# Side-chain swaps in a minibinder against a bacterial thioesterase family protein

A site that combines helices with a stretch of loop poses a mixed chemical problem. Burying its oily side chains is favorable, but its charges and backbone groups give up their water only at a cost. A 64-residue minibinder faced such a site on a bacterial thioesterase family protein.

Target sequence: MAELLTLYHDHVRPEWIDYNGHMNDGYYAVAFGLATEQVQDFLGMDADYRVRTKGTLYTVEAHLNYLHELKEGDPIMVTAMLLGVDNKRIHLFEQMYHEEEGYLAATMEFMFLHVDQGLGRSAPIPPDILTRLQTLEAAHAQFARPPQVGRRISM

Starting binder sequence: GKKTMSDYFKNEEEAEEYFRALAEKLEEEGLSYDERYRAMMKVAKEFGNDPDVSFVMFKVFILQ

Predicted complex (target, then binder):
Amino acid sequence: MAELLTLYHDHVRPEWIDYNGHMNDGYYAVAFGLATEQVQDFLGMDADYRVRTKGTLYTVEAHLNYLHELKEGDPIMVTAMLLGVDNKRIHLFEQMYHEEEGYLAATMEFMFLHVDQGLGRSAPIPPDILTRLQTLEAAHAQFARPPQVGRRISM
Amino acid sequence: GKKTMSDYFKNEEEAEEYFRALAEKLEEEGLSYDERYRAMMKVAKEFGNDPDVSFVMFKVFILQ
């Protein structure tokens, strides 16, 4: 039974709170970034990979939706759905839930580019990691795309 | 020198059966998704970090 990746669990930290007592909009992106680190580790693009190969992921586009406020101490979890991959790019969709109450608080859609930092330019994703990504893409293709995927700001 | 998947398992099917049984045991113990992944990775590393064994574990985990 295939599942979305659920690798990141946390609580809304005191330092993430704004003057209104709610999670600051900038810290949603920080939390989604922490979840992305777990996805990278899952795929084998961990700290050792970055040192050994100079390979890393650059975020080249992101779109964030704020759907419900979060408060200090709220338990959160982030799911990740792989929307697509090619030889250099990864299209990832993350959903942040209040873990106990179950509501969706925010989403973040990413486009990542694989970069060789030693060469200063994009580089192909190594075959073993690309095979893992393709396996995950096929497994996640079974899920309907959430309504926030591909959304642009409009009235 | 270095051991490969054929040193640990008769074939890929045997490796798959091993990791499926492990995944079922971990789920029955009530481990969360990320806890099960980390436990299976720990076990896969005991096979010399062989990339074929690691990929079998990955595939089994994704399809569980």

All structures and binding outcomes here were computed, not measured. Each candidate was made from the current lead, the best design up to that point.

## Y33→Q and R38→K

The first candidate changed Y33 and R38 in the binder's second helix. Neither had assignable contacts, because the starting design had no reliable placement on the target. As a result of the swaps, predicted affinity increased, and the candidate became the current lead.

Q33 lay against target E3 and L5 and hydrogen-bonded to E3 and the backbone of L4 and T6, while K38 found no lasting partner. An amide can both donate and accept hydrogen bonds, which plausibly suited the loop, although neither swap was tested alone.

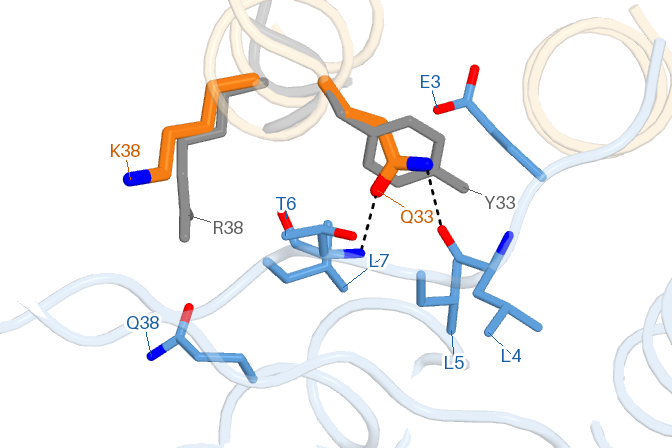
Y33→Q and R38→K near target E3 to L7 and Q38, with old side chains gray, new ones orange and target residues blue. Here and below, any dashes link polar atoms that lie close in one sampled model; the text goes by what most predictions agree on, which may be fewer bonds.

## F58→R

F58, in the binder's third helix, rested against target F42 and R132. The F58→R variant's predicted affinity sank far below that of the current lead, and the swap was dropped. No dependable arrangement emerged, perhaps because arginine removed an aromatic partner for F42 and brought a positive charge close to R132.

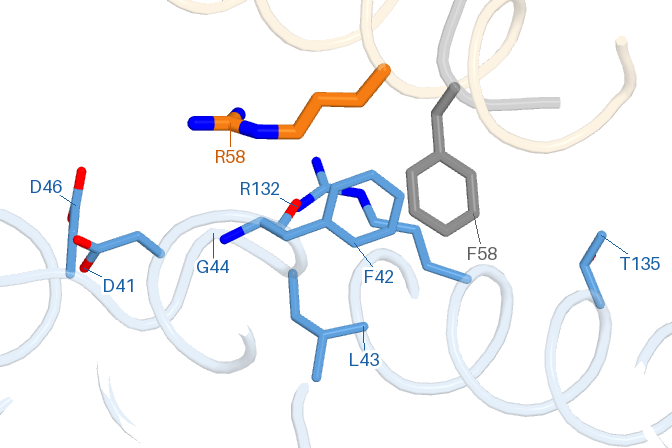
F58→R among target residues including F42, L43, R132 and T135.

## L63→F

Near the end of the third helix, L63 only grazed target M1, A2, T135 and A139. The computed change in binding for L63→F was negligible, so leucine stayed. The new ring lay against target T135, A138 and A139, but covering this patch apparently brought little net benefit.

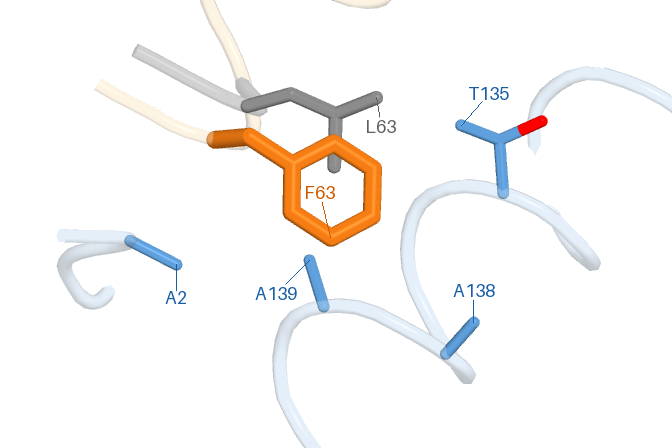
L63→F beside target A2, T135, A138 and A139.

## Y37→I and F55→Q

Y37 in the second helix leaned on target F42, and F55 in the third met target T131 and R132. The double variant was predicted to bind less avidly than the current lead and was set aside. Its placement was uncertain, and the loss of either ring's broad packing surface could have been responsible.

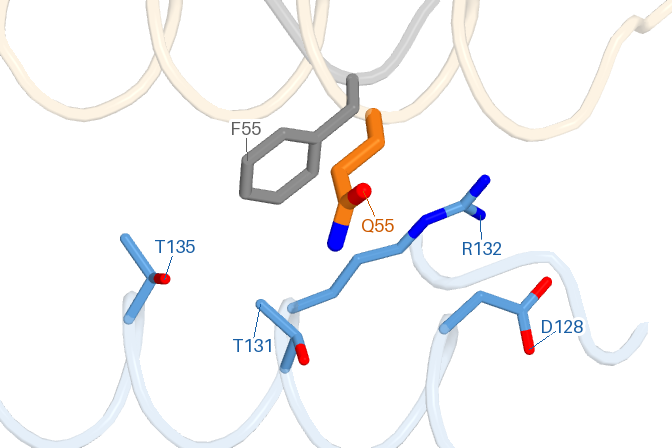
F55→Q beside target D128, T131, R132 and T135.

## Q33→Y and F58→W

This candidate restored tyrosine in place of Q33, which bonded to the target's loop, and enlarged F58, which met target F42 and R132. Its modelled grip was far looser than before, and it was discarded. No trustworthy complex was obtained. Losing the glutamine's hydrogen bonds was a plausible cause, but this pair alone could not separate the two effects.

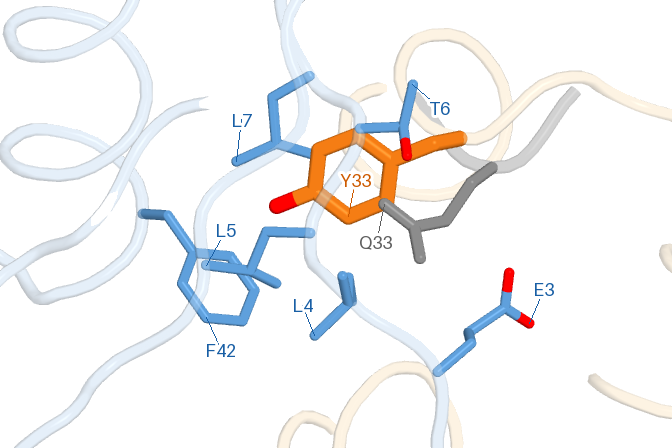
Q33→Y, laid onto the earlier design's pose, near target E3 to L7 and F42.

## F55→I and F58→M

Binder F55 and F58 both touched target R132, with the former also reaching T131 and the latter F42. When both were swapped, predicted binding went down sharply, so both phenylalanines stayed. The variant had no well-defined position. Since isoleucine and methionine are also hydrophobic, shape or aromatic character probably mattered at one or both sites.

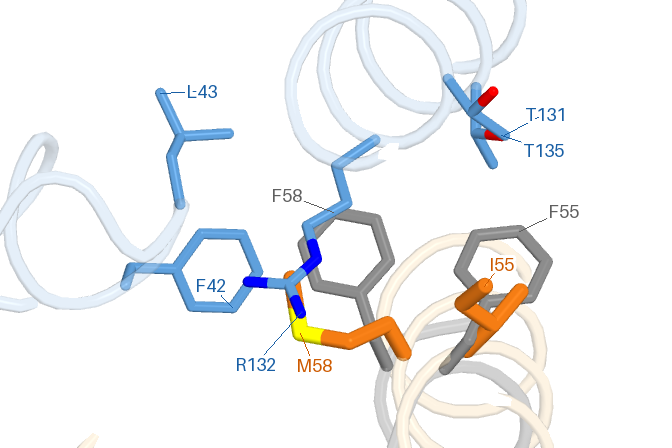
F55→I and F58→M near target F42, L43, T131, R132 and T135.

## P51→E

P51, early in the third helix, had no persistent contact with the target. After P51→E, predicted affinity held about level, and the current lead was unchanged. E51 just brushed target R132, and any attraction between their opposite charges was presumably too weak to matter.

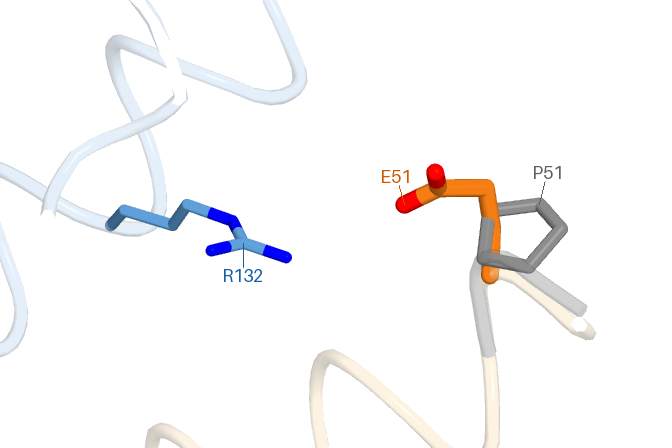
P51→E beside target R132.

## Q33→V and L63→F

Binder Q33 hydrogen-bonded to the target's loop, whereas L63 made only glancing contacts. With both swaps, computed affinity fell far below that of the current lead, and neither was kept. New contacts could not be assigned. Because L63→F alone had been neutral, suspicion fell on valine, whose side chain cannot form hydrogen bonds.

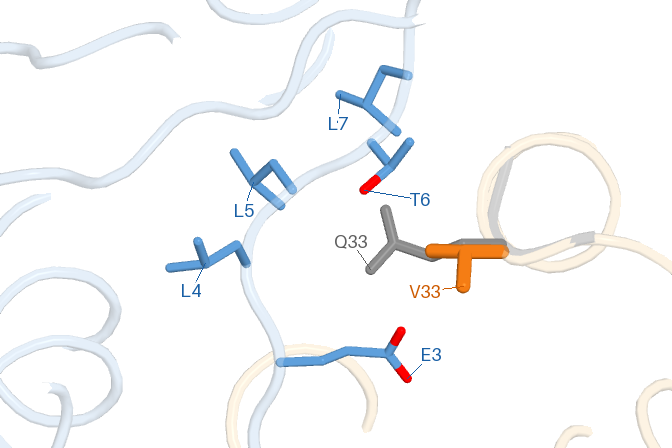
Q33→V, laid onto the earlier design's pose, near target E3 to L7.

## L63→E

This swap put a carboxylate where binder L63 had skimmed target M1, A2, T135 and A139. The computed change in binding was an increase, and E63 joined the current lead.

The glutamate touched only target M1 and A2, and those lightly, so the contacts did not explain the gain. A charged group may simply have suited this marginal position better than an oily one.

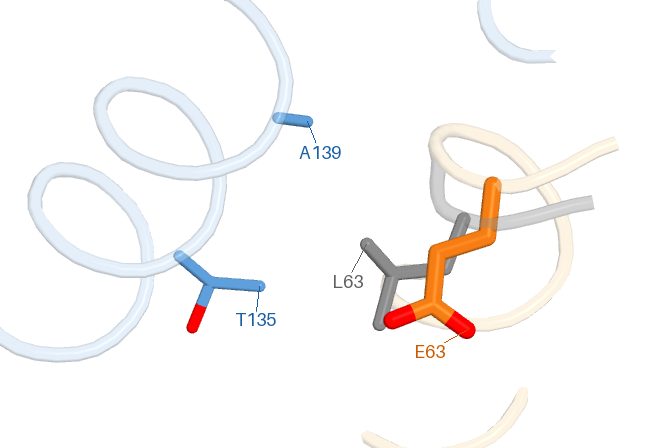
L63→E beside target T135 and A139.

## K59→F and E63→S

In the third helix, K59 grazed target T135, and E63 grazed target M1 and A2. The variant carrying both swaps was expected to bind less avidly than the current lead and was not retained. It could not be placed reliably, and the faint original contacts gave no clear reason for the decline.

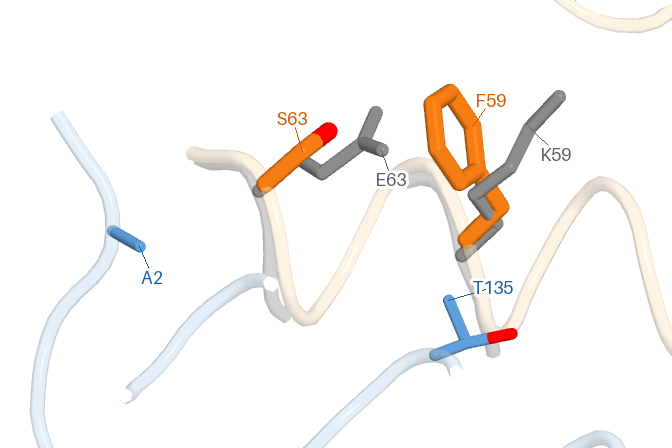
K59→F and E63→S near target A2 and T135.

## F61→E

F61, also in the third helix, pressed against target F42. The F61→E variant's predicted grip was much looser than before, so phenylalanine remained. No convincing bound structure emerged. A carboxylate is costly to strip of water, and a nonpolar neighbor probably offered little in return.

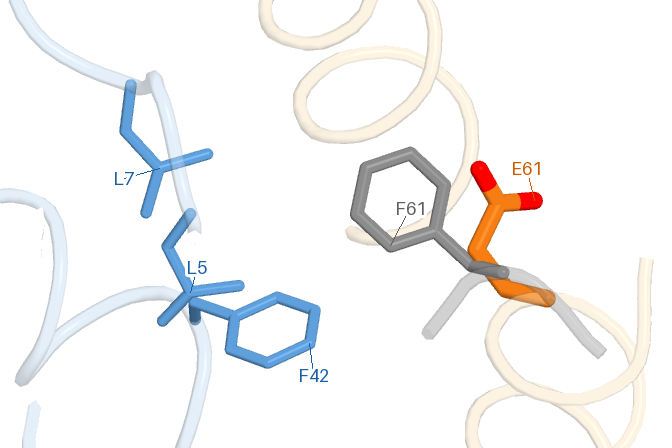
F61→E near target L5, L7 and F42.

## I62→V

I62 in the third helix sat against target F42 and L136. When it was shortened by one carbon to valine, predicted binding went up, and the candidate became the current lead. V62 kept both partners and added target T135. The smaller branched side chain may have let the helix settle more snugly.

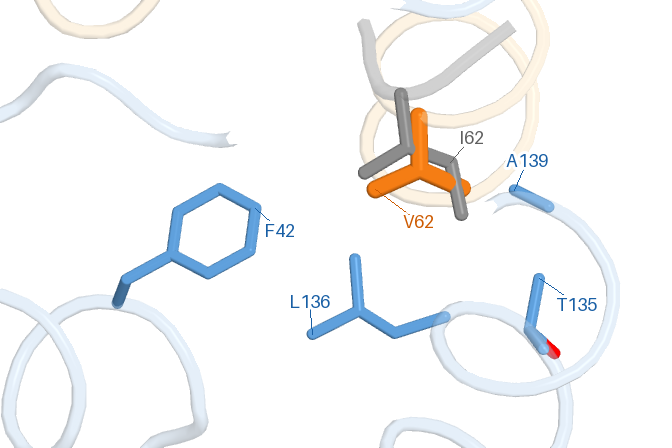
I62→V among target F42, T135, L136 and A139.

## R36→K and F58→M

R36 in the second helix formed a salt bridge with target E3, while binder F58 now touched target F42, R132 and T135. As a result of the two swaps, predicted affinity decreased steeply, and both were dropped.

The binding geometry was unresolved. Lysine kept the charge but shortened the reach, and methionine gave up the flat ring, so either could have contributed.

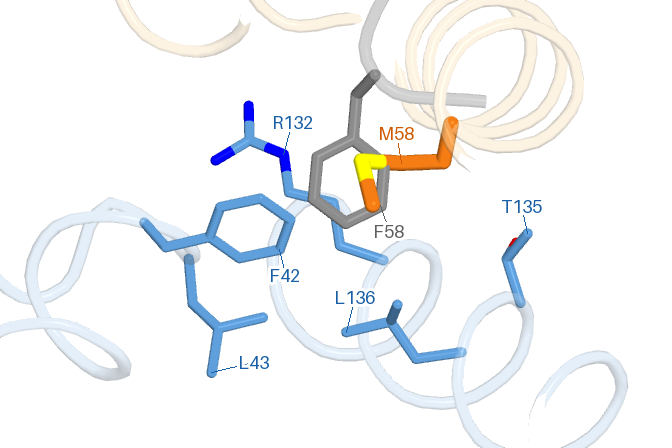
F58→M among target F42, L43, R132, T135 and L136.

## F58→S

Here a small polar side chain replaced the binder ring that met target F42, R132 and T135. The F58→S variant's modelled affinity sank far below that of the current lead, which stood. No credible placement was found, probably because serine was too short to span those residues.

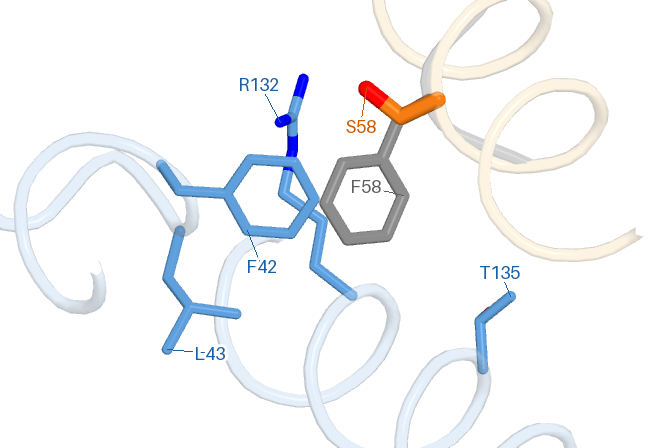
F58→S, laid onto the earlier design's pose, near target F42, L43, R132 and T135.

## D34→L and F61→V

D34 in the second helix lay against target L7, and binder F61 against target F42. The computed change in binding for this pair was a large decrease, and neither swap was carried forward. The new contacts were unknown. Valine may have fallen short of F42, but the loss of aspartate could also have mattered.

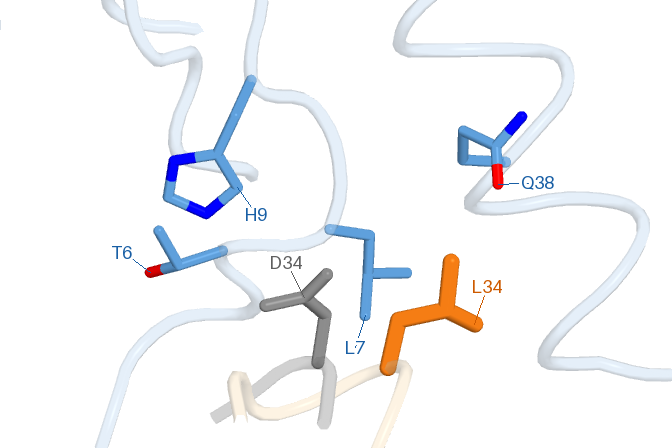
D34→L near target T6, L7, H9 and Q38.

## F58→V

This swap kept binder position 58 hydrophobic while removing the ring that faced target F42, R132 and T135. The variant was predicted to bind far less avidly than the current lead and was set aside. It lacked a clear docking position, suggesting that a small oily group could not stand in for a broad aromatic face.

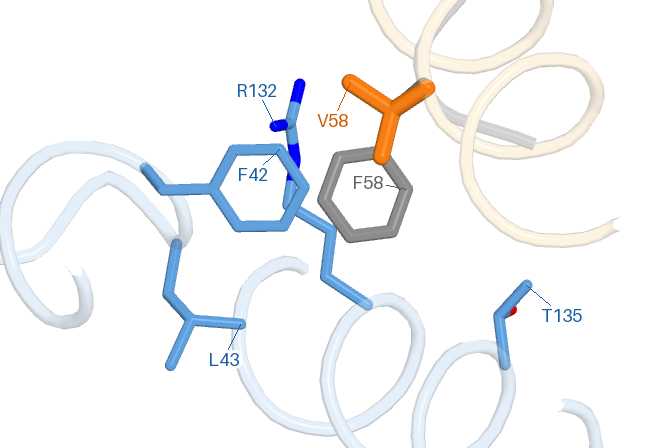
F58→V, laid onto the earlier design's pose, near target F42, L43, R132 and T135.

## F61→Y

This swap added a hydroxyl to binder F61, a packing partner of target F42. The variant's computed grip was far looser than before, and F61 was retained.

Y61 still met F42, but binder D34 lost its contact with target L7. The hydroxyl may have fitted poorly among nonpolar neighbors and shifted the binder, although the contacts only partly explained so large a loss.

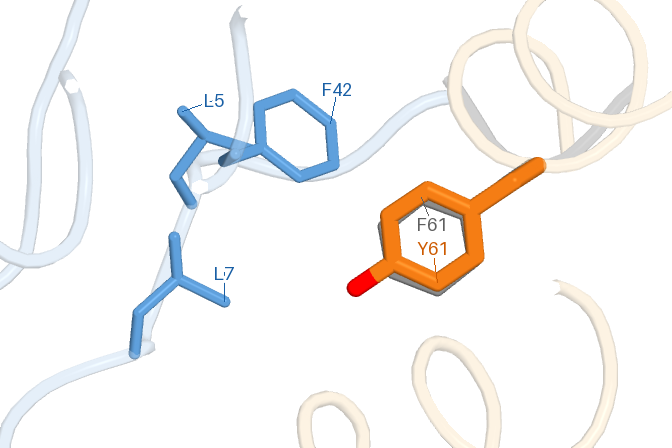
F61→Y near target L5, L7 and F42.

## F58→W

Tryptophan, this time alone, replaced the binder phenylalanine lying against target F42, R132 and T135. With this swap, predicted binding went up, and W58 entered the current lead.

W58 kept those partners and hydrogen-bonded to the backbone of F42. Elsewhere, binder D34 gained contact with target H9, binder E63 met target T135, and binder V62 formed a backbone-to-backbone hydrogen bond with target M1. In exchange, the binder lost R36's salt bridge to target E3, F55's contact with target T131 and Q64's backbone bond to target A2.

The indole probably helped by preserving an aromatic face while adding a hydrogen-bond donor. In hindsight, this pointed to Q33→Y as the likelier culprit in their earlier pairing, though the binder had since changed.

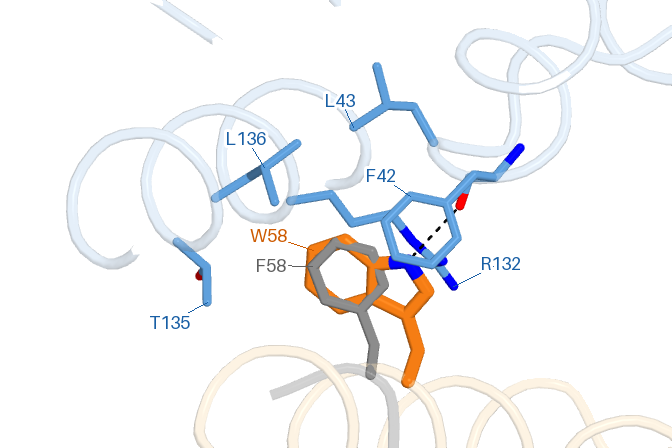
F58→W among target F42, L43, R132, T135 and L136.

## Y37→K

Y37 reached from the binder's second helix to target F42. As a result of Y37→K, predicted affinity decreased greatly, and tyrosine stayed. The variant could not be positioned with any certainty. A flexible, charged chain was probably a poor substitute for ring-against-ring packing.

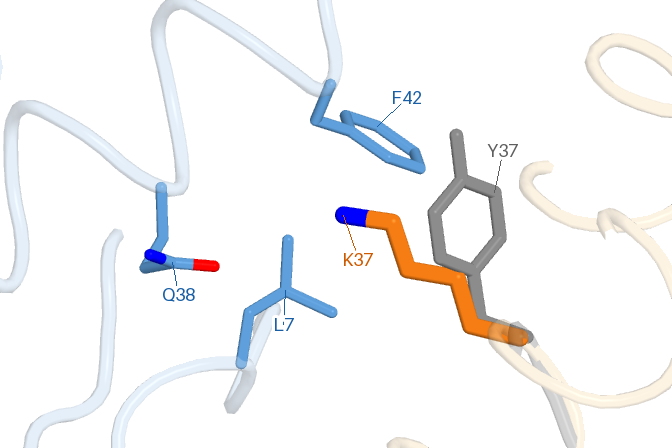
Y37→K, laid onto the earlier design's pose, near target L7, Q38 and F42.

## Y33→Q, R38→K, F58→W, I62→V and L63→E together

The best design carried these five swaps. Its predicted binding was far better than that of the starting design, and its interface was modelled with confidence.

Final binder sequence: GKKTMSDYFKNEEEAEEYFRALAEKLEEEGLSQDERYKAMMKVAKEFGNDPDVSFVMWKVFVEQ

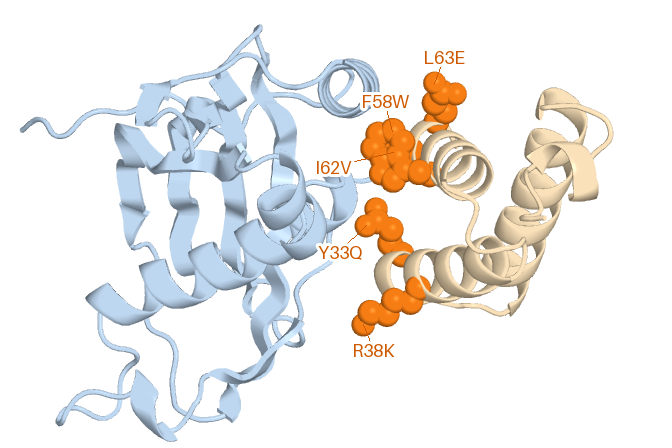
The final complex, with the target pale blue, the binder pale orange and side chains that differ from the start as orange spheres.

## What this target wants from a binder

The predictions favored a hydrophobic cluster around target F42, built from binder Y37, W58, F61 and V62. Position 58 called for a large aromatic side chain, ideally tryptophan with its bond to the target backbone. Position 61 favored phenylalanine, position 37 tyrosine, and position 62 a compact valine against target T135 and L136.

Along the target's loop, the models favored glutamine at binder position 33, bonded to the backbone of target L4 and T6. Binder D34 and F55 extended the interface to target L7, H9 and R132, although neither was changed alone. At binder position 63, glutamate fared better than leucine or phenylalanine.

The predictions argued against charges at binder positions 37, 58 and 61, small side chains at 58, even one added hydroxyl at 61, and probably any loss of the amide at 33.